# Mutations at the interface of a nanobody and a Brevundimonas DUF6894 protein

The target was a DUF6894 family protein from an unclassified Brevundimonas: MQTFIFESDAGVGGQNFKWAAPLASIQDAQIEAVRTLGELLRDDGPMFWACEGARMTVSLVEGEPLFQLVVNRVISSAVDGGDAPPARGGE

The starting binder was a nanobody (VHH): QVKLQQSGGGLVQPGGSLRLSCAASESILRFSTLGWYRQAPGNQRELVATIFIFDRTDYADSVKGRFTISRDNAKNTVYLQMNNLEPGDTAVYYCNLVWMAGADNVEDYWGQGTQVTVSS

Modelled complex:
Amino acid sequence: MQTFIFESDAGVGGQNFKWAAPLASIQDAQIEAVRTLGELLRDDGPMFWACEGARMTVSLVEGEPLFQLVVNRVISSAVDGGDAPPARGGE
Amino acid sequence: QVKLQQSGGGLVQPGGSLRLSCAASESILRFSTLGWYRQAPGNQRELVATIFIFDRTDYADSVKGRFTISRDNAKNTVYLQMNNLEPGDTAVYYCNLVWMAGADNVEDYWGQGTQVTVSS
């Protein structure tokens, strides 16, 4: 059993959570990280969109980060493309 | 210092049920990873069940479907409901609490142990 530290970084408007869990291996920590991130995304959709995506960093107690999960959002400029083009320099 | 006080346990026939309790001396369960472990004579201590801070639970394959870990944060107590007990479940059961006590300070606490004996 090793103790892993999980840190969820949702940025401004979201809450940063940091917790520790004993797990048998890094592979178990990877699986737990994926499961927890999935539940946060399922339950906190408005928070995900209010922040710049979701991040989860996993480390040992006094170690460098072992791995990070990142879920980004990309918004197409086509979502705004129904409007007339903005005037440029002609004002 | 957090103290973990265990209760429940005892002697039960195969197919019976028991509920183990583990009360923490501090109101920290909502910030903690909680687990139940067991150790039979001559064996290593093994993980039985875990409940994480977002209430996700995991179980050892040998107890899945028969045991349920839960917590009551208001009572500072974690439980292990054990149903359909088998002789192979005979062991001393220990509760475990792991939490971030400070920014880089992880604390790990163990209960005193509770004997569970399953025999006809």
């Amino acid at each position: 059993m090793q103790t892993f530290i999980f840190e969820s970084d949702a940025g401004v408007g979201g809450q940063n959570f940091k917790w520790a869990a004993p797990l048998a291996s890094i592979q178990d920590a990877q699986i737990e990280a994926v499961r927890t991130l999935g539940e946060l995304l399922r339950d906190d959709g408005p928070m995900f969109w209010a922040c710049e995506g979701a991040r989860m960093t996993v480390s040992l107690v006094e170690g460098e980060p072992l791995f990070q999960l990142v879920v980004n959002r990309v918004i197409s400029s086509a979502v705004d493309g129904g409007d007339a083009p903005p005037a440029r320099g002609g004002e | 210092q957090v103290k973990l006080q265990q209760s429940g346990g005892g002697l039960v026939q195969p197919g019976g049920s028991l509920r183990l309790s583990c009360a923490a001396s501090e109101s920290i369960l909502r910030f903690s990873t909680l687990g139940w472990y067991r150790q039979a004579p001559g064996n290593q201590r093994e993980l039985v069940a875990t409940i994480f801070i977002f209430d996700r639970t995991d179980y050892a394959d040998s107890v899945k479907g028969r045991f349920t870990i839960s917590r009551d944060n208001a009572k500072n107590t974690v439980y292990l409901q054990m149903n359909n007990l088998e002789p192979g479940d005979t062991a001393v059961y220990y509760c475990n609490l792991v939490w971030m006590a400070g920014a880089d300070n992880v604390e790990d606490y163990w209960g005193q142990g509770t004997q569970v004996t399953v025999s006809s």

Residues are numbered sequentially along each chain, not by an antibody scheme. The target site combined strand residues, chiefly F17 to L23, with a helix face bearing E32, R35, T36, E39 and L40. The binder's CDR2 spanned both elements, while CDR1 and CDR3 lay on the strand side.

All structures and effects came from computer prediction, with nothing measured in a laboratory. Each mutant was built from and compared with the working design, meaning the best sequence up to that point.

## CDR2 between the target strand and helix

F52L/I53V shortened two binder side chains: F52, which rested against target A21, L23 and E32, and I53, which touched target W19. The predicted effect was negative. V53 still met W19, but L52 reached only E32, suggesting that leucine was too small to bridge strand and helix.

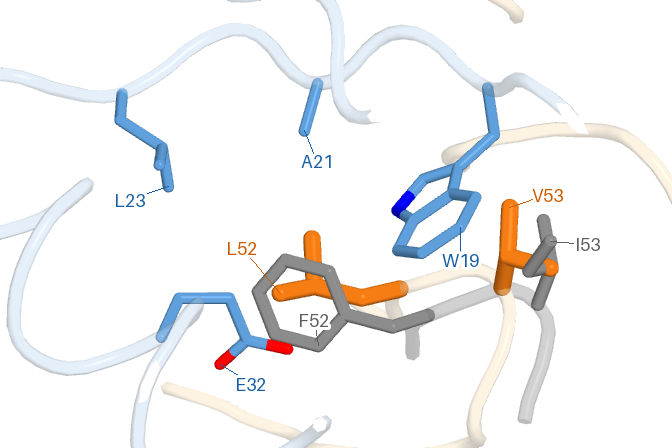
F52L/I53V is shown with target W19, A21, L23 and E32, with old side chains in gray, new ones in orange and target residues in blue. Only one of the repeated predictions is pictured each time, with dashes for its possible hydrogen bonds; the text counts only contacts that most of the models share.

F52T/R56S replaced the same phenylalanine along with binder R56, which formed a salt bridge with target E32 and lay against R35 and E39. This pair had a strongly negative predicted effect. The binder could not be placed reliably, so the loss of two large contact surfaces was only a plausible cause.

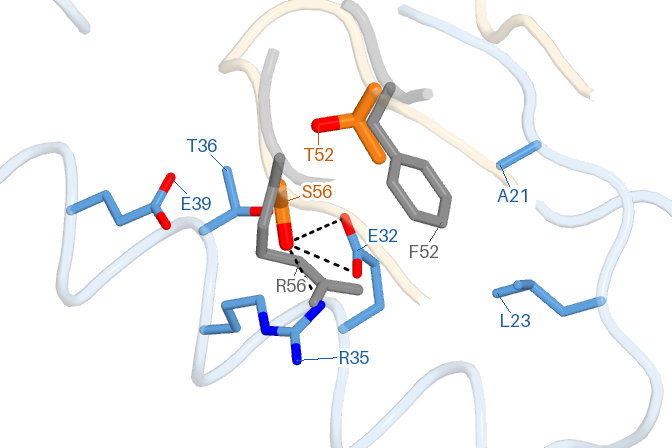
F52T/R56S is shown with target A21, L23, E32, R35, T36 and E39.

In F52N/I53N, asparagines replaced the binder residues covering target W19, A21, L23 and E32. The predicted effect was strongly negative, and no dependable binding arrangement emerged. Small polar amides probably suited this largely nonpolar patch poorly.

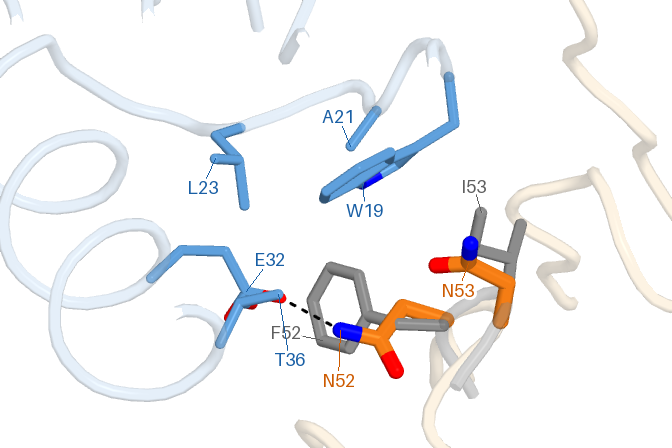
F52N/I53N is shown with target W19, A21, L23, E32 and T36.

I53V alone trimmed one carbon from the side chain touching target W19. Its predicted effect was neutral, and the starting sequence remained the working design. Valine preserved the contact, which pointed to F52L as the costly part of F52L/I53V.

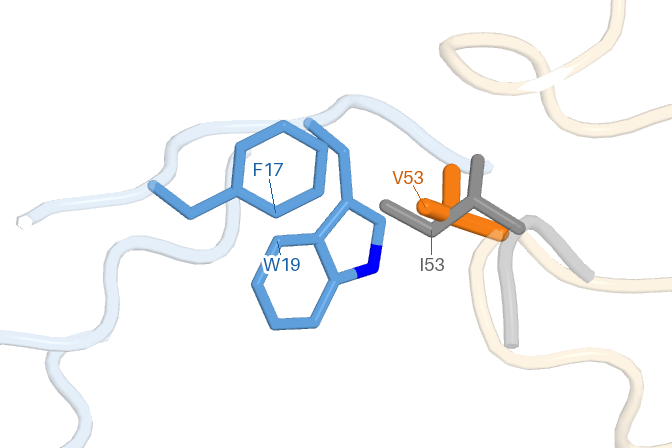
I53V is shown beside target F17 and W19.

R56N put a neutral amide in place of the arginine that paired with target E32 and lay against R35 and E39. The predicted effect was positive, and this mutant became the working design. N56 hydrogen-bonded to E32 and still touched R35, while the backbone of binder T57 gained a hydrogen bond to R35. Removing a positive charge beside R35 probably relieved repulsion while keeping a polar link to the helix.

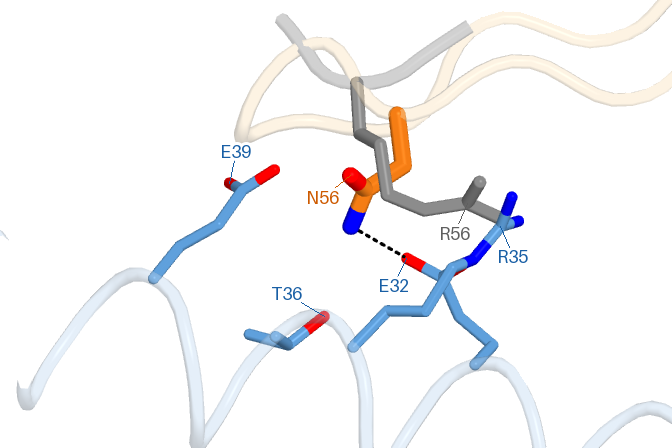
R56N is shown with target E32, R35, T36 and E39.

F54L changed the binder ring that contacted target F17, W19, T36 and L40. The predicted effect was neutral, and F54 was kept. Leucine touched target E39 and L40, and binder N56 lost its hydrogen bond to E32. Hydrophobic contact with the helix may have sufficed here, though the contacts did not clearly explain the tolerance.

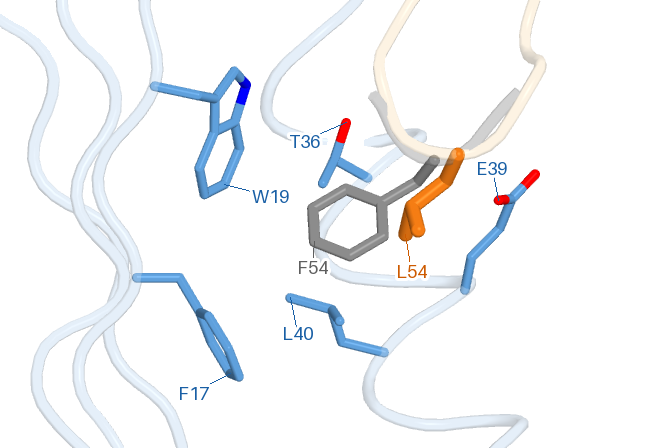
F54L is shown with target F17, W19, T36, E39 and L40.

## CDR2 and the CDR3 side of the site

T57P/V106A altered binder T57, whose backbone bonded to target R35, and V106, which touched target A20 and V61. Together they had a strongly negative predicted effect, leaving the binder's position uncertain. Proline may have distorted the backbone, or alanine may have left a nonpolar patch uncovered; the two could not be separated.

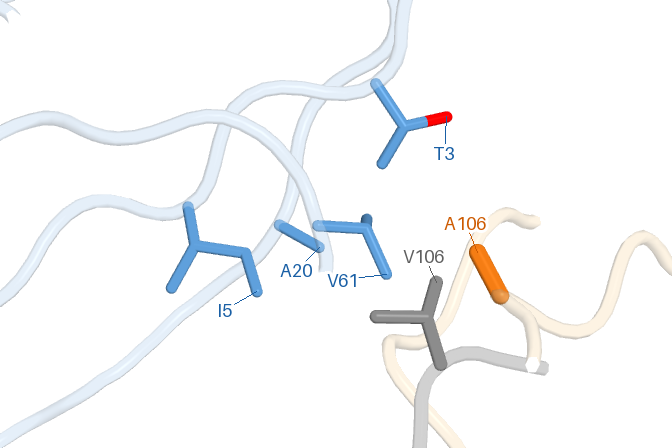
V106A is shown with target T3, I5, A20 and V61, with the mutant overlaid on the earlier design's pose.

D58N/A103I changed an aspartate that paired with target R35 near E32, and an alanine whose backbone bonded to target K18. The predicted effect was neutral, and neither mutation was retained. N58 hydrogen-bonded to R35, whereas I103 made no consistent contact. An amide apparently could stand in for the salt bridge, although offsetting effects were possible.

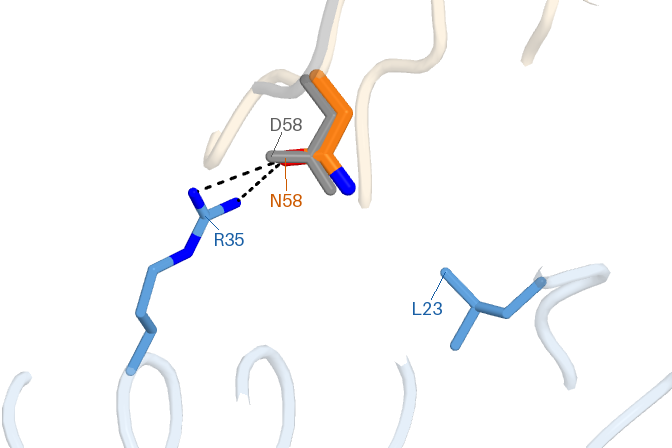
D58N is shown with target L23 and R35.

F52L, now on its own, replaced the ring lying against target A21, L23 and E32. The predicted effect was strongly negative, with no reliable placement of the binder. Hydrophobicity alone therefore seemed insufficient without the ring's size and flat shape. Why the penalty exceeded that of F52L/I53V in the starting sequence was unclear.

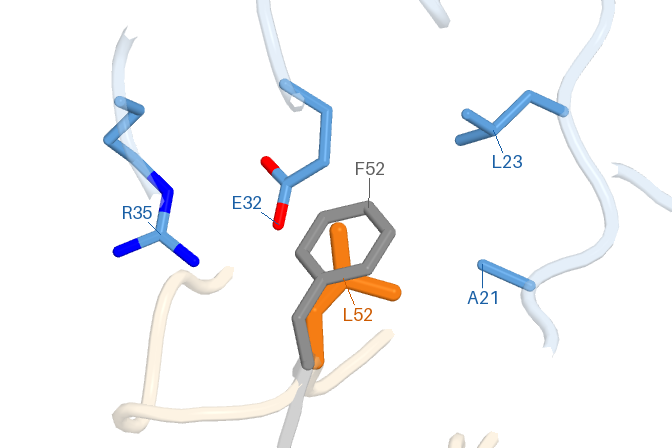
F52L is shown with target A21, L23, E32 and R35.

I53P/D55G changed binder I53, which touched target W19, and D55, which had no regular partner on the target. The predicted effect was positive, and both mutations joined R56N in the working design. P53 still touched W19 and G55 made no stable contact, so contacts did not explain the gain. Rigid proline and flexible glycine may have favored the turn presenting binder F54, but neither was tested alone.

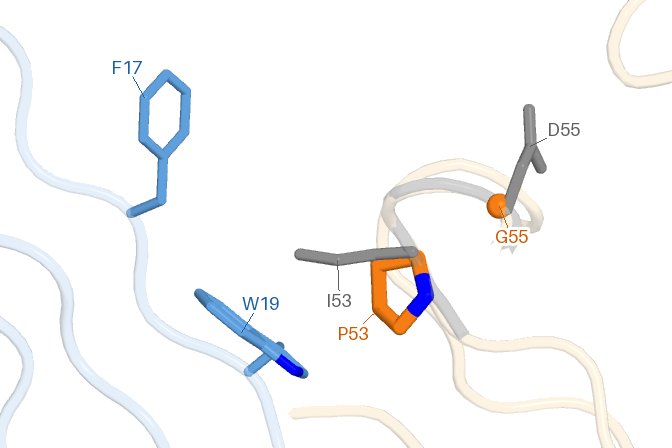
I53P/D55G is shown with target F17 and W19.

F52Q/N96F replaced the ring on target A21, L23 and E32, plus a CDR3 asparagine that grazed target P22. A strongly negative predicted effect followed. Q52 touched only E32, and F96 still only grazed P22. New contacts from binder L47 to target M1 and binder V106 to target V61 apparently could not offset the lost strand packing.

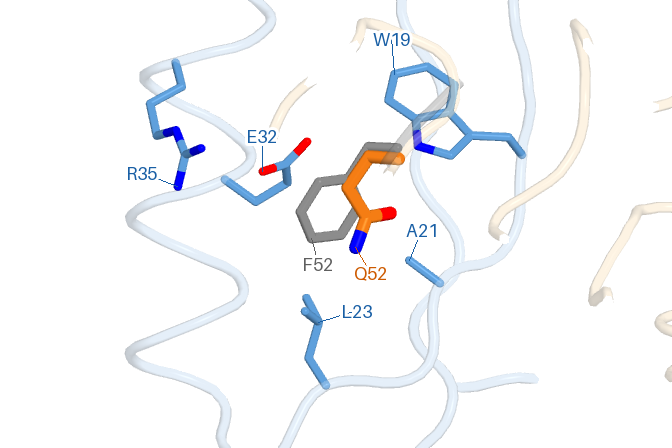
F52Q is shown with target W19, A21, L23, E32 and R35.

W99Y/A103D involved binder W99, which lacked consistent target contact, and A103, which by now only brushed target K18. The predicted effect was neutral, leaving the working design unchanged. Y99 also found no partner, while D103 formed a salt bridge with K18 that was perhaps too exposed to water to add much.

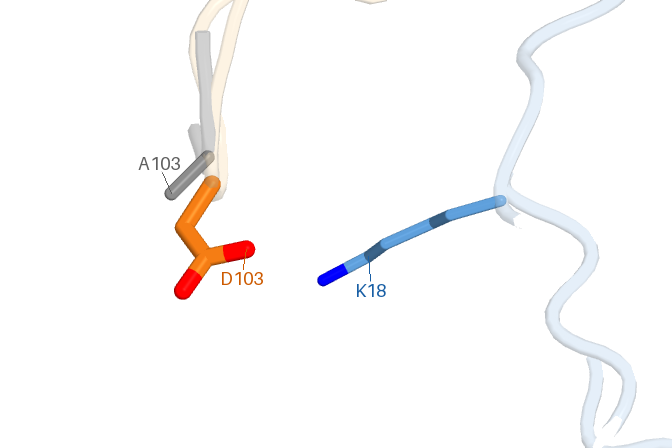
A103D is shown with target K18.

F52T alone placed a small hydroxyl-bearing side chain where the ring had met target A21, L23 and E32. Its predicted effect was strongly negative. T52 touched and hydrogen-bonded to E32, and binder V106 gained contacts with target I5 and V61. As with glutamine, however, position 52 no longer reached A21 or L23, the likely source of the penalty.

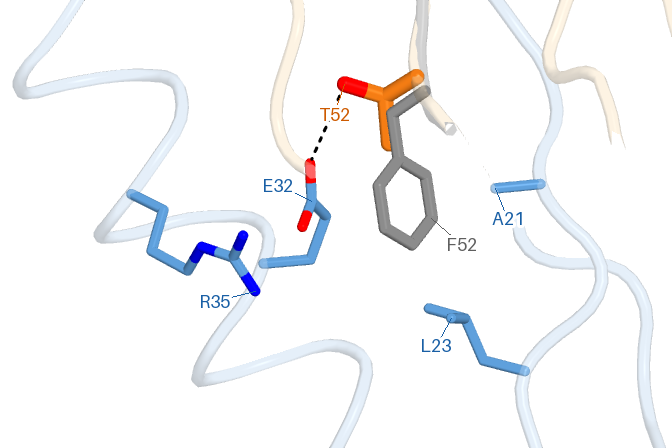
F52T is shown with target A21, L23, E32 and R35.

## CDR1 and other contacts along the target strand

T33N/P53F changed binder T33, which hydrogen-bonded to the backbone of target A20 and touched A21 and P22, and P53, which lay on target W19. The predicted effect was strongly negative, and the complex could not be modelled with confidence. Either a broken backbone bond or an altered CDR2 turn could have been responsible.

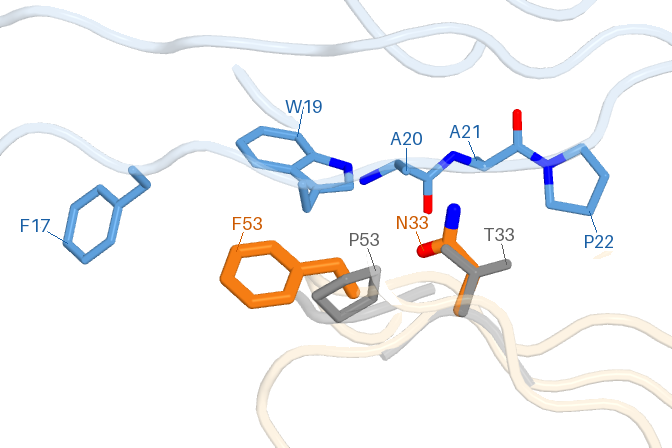
T33N/P53F is overlaid on the earlier design's pose, with target F17, W19, A20, A21 and P22.

D104T replaced a binder aspartate that had originally paired with target K18 but had no stable contact in the working design. The predicted effect was neutral, and D104 stayed. Threonine likewise found no partner, consistent with a peripheral position.

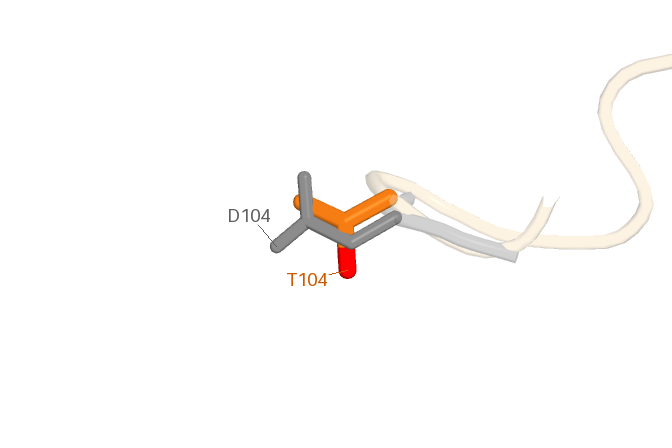
D104T is shown with no target residue near enough to be drawn.

A103D was then made alone, at the alanine that brushed target K18. With a neutral predicted effect, it was not adopted. The salt bridge to K18 formed again, its attraction perhaps balanced by the cost of stripping water from both charges.

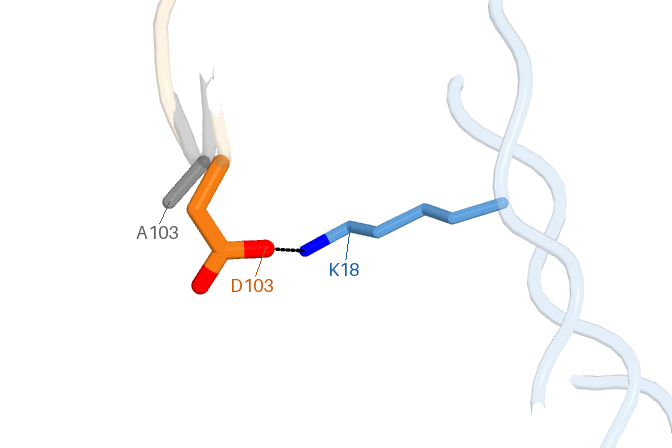
A103D is shown beside target K18.

T33L/T57G replaced two binder threonines, one contacting target A20, A21 and P22, the other bonded through its backbone to target R35. The predicted effect was strongly negative, and no trustworthy arrangement was obtained. Leucine could not supply a side-chain hydrogen bond, and glycine may have loosened the backbone facing R35.

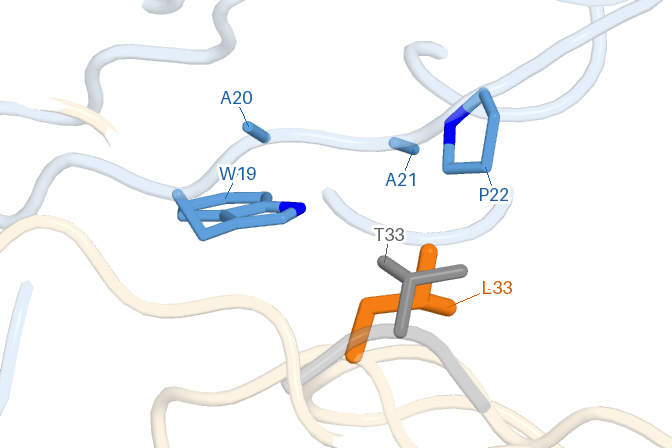
T33L is shown with target W19, A20, A21 and P22.

T33K/D58Q lengthened both the residue bonded to target A20 and the one paired with target R35. For this mutant the predicted effect was strongly negative, with the binder's placement unresolved. Lysine may have been too long for the close approach to the strand, but glutamine also removed a charge, so the cause remained uncertain.

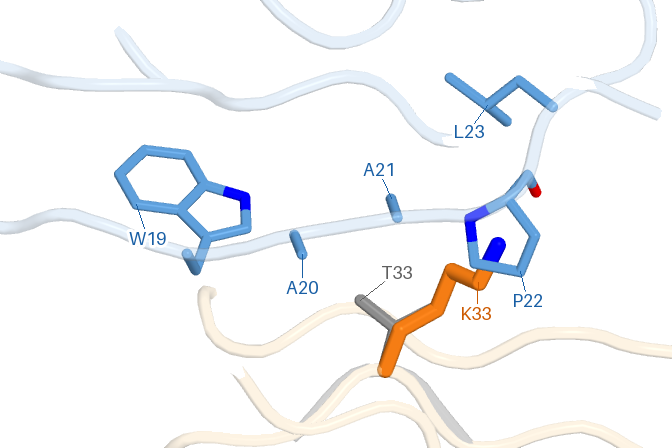
T33K is shown with target W19, A20, A21, P22 and L23, with the mutant overlaid on the earlier design's pose.

## The interface as a whole

The best design overall carried I53P/D55G/R56N: QVKLQQSGGGLVQPGGSLRLSCAASESILRFSTLGWYRQAPGNQRELVATIFPFGNTDYADSVKGRFTISRDNAKNTVYLQMNNLEPGDTAVYYCNLVWMAGADNVEDYWGQGTQVTVSS

Relative to the start, the combined predicted effect was positive, and the interface was modelled with moderate confidence.

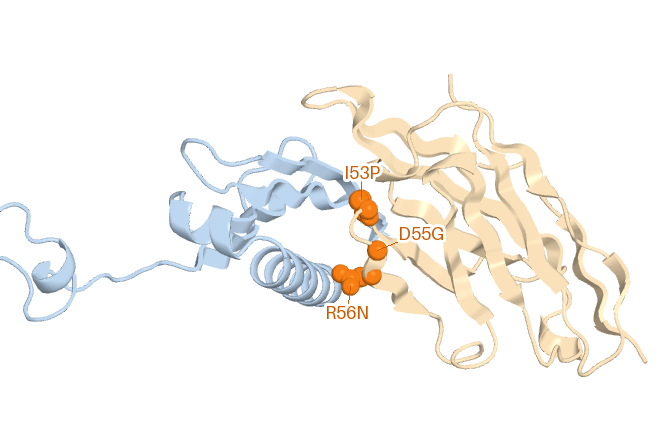
The whole final complex is shown with the target in pale blue, the binder in pale orange and side chains that differ from the start as orange spheres.

The predictions favored a binder that bridged the target's strand and helix with a large aromatic side chain. Binder F52 did so across target A21, L23 and E32, and every mutant with a smaller or polar replacement fared worse. Binder F54 covered target F17, W19, T36 and L40, though leucine was tolerated. Proline at binder position 53, against target W19, was favored together with glycine at 55.

At the helix, a neutral amide was preferred to arginine at binder position 56, where asparagine ultimately hydrogen-bonded to target E32 and E39. Target R35 was met by the binder's T57 backbone and by aspartate or asparagine at 58. On the strand, the small hydroxyl-bearing binder T33 appeared well suited to the backbone of target A20, although T33 and T57 were only changed in double mutants. Binder V98, M100 and V106 added nonpolar contact around A20, with their individual contributions untested.

The predictions thus favored keeping the ring at 52, the threonine at 33 and the backbone bond at 57, and avoiding positive charge beside target R35. They gave no reward for an added salt bridge to target K18, and disfavored trading nonpolar cover of target A21 and L23 for a polar contact.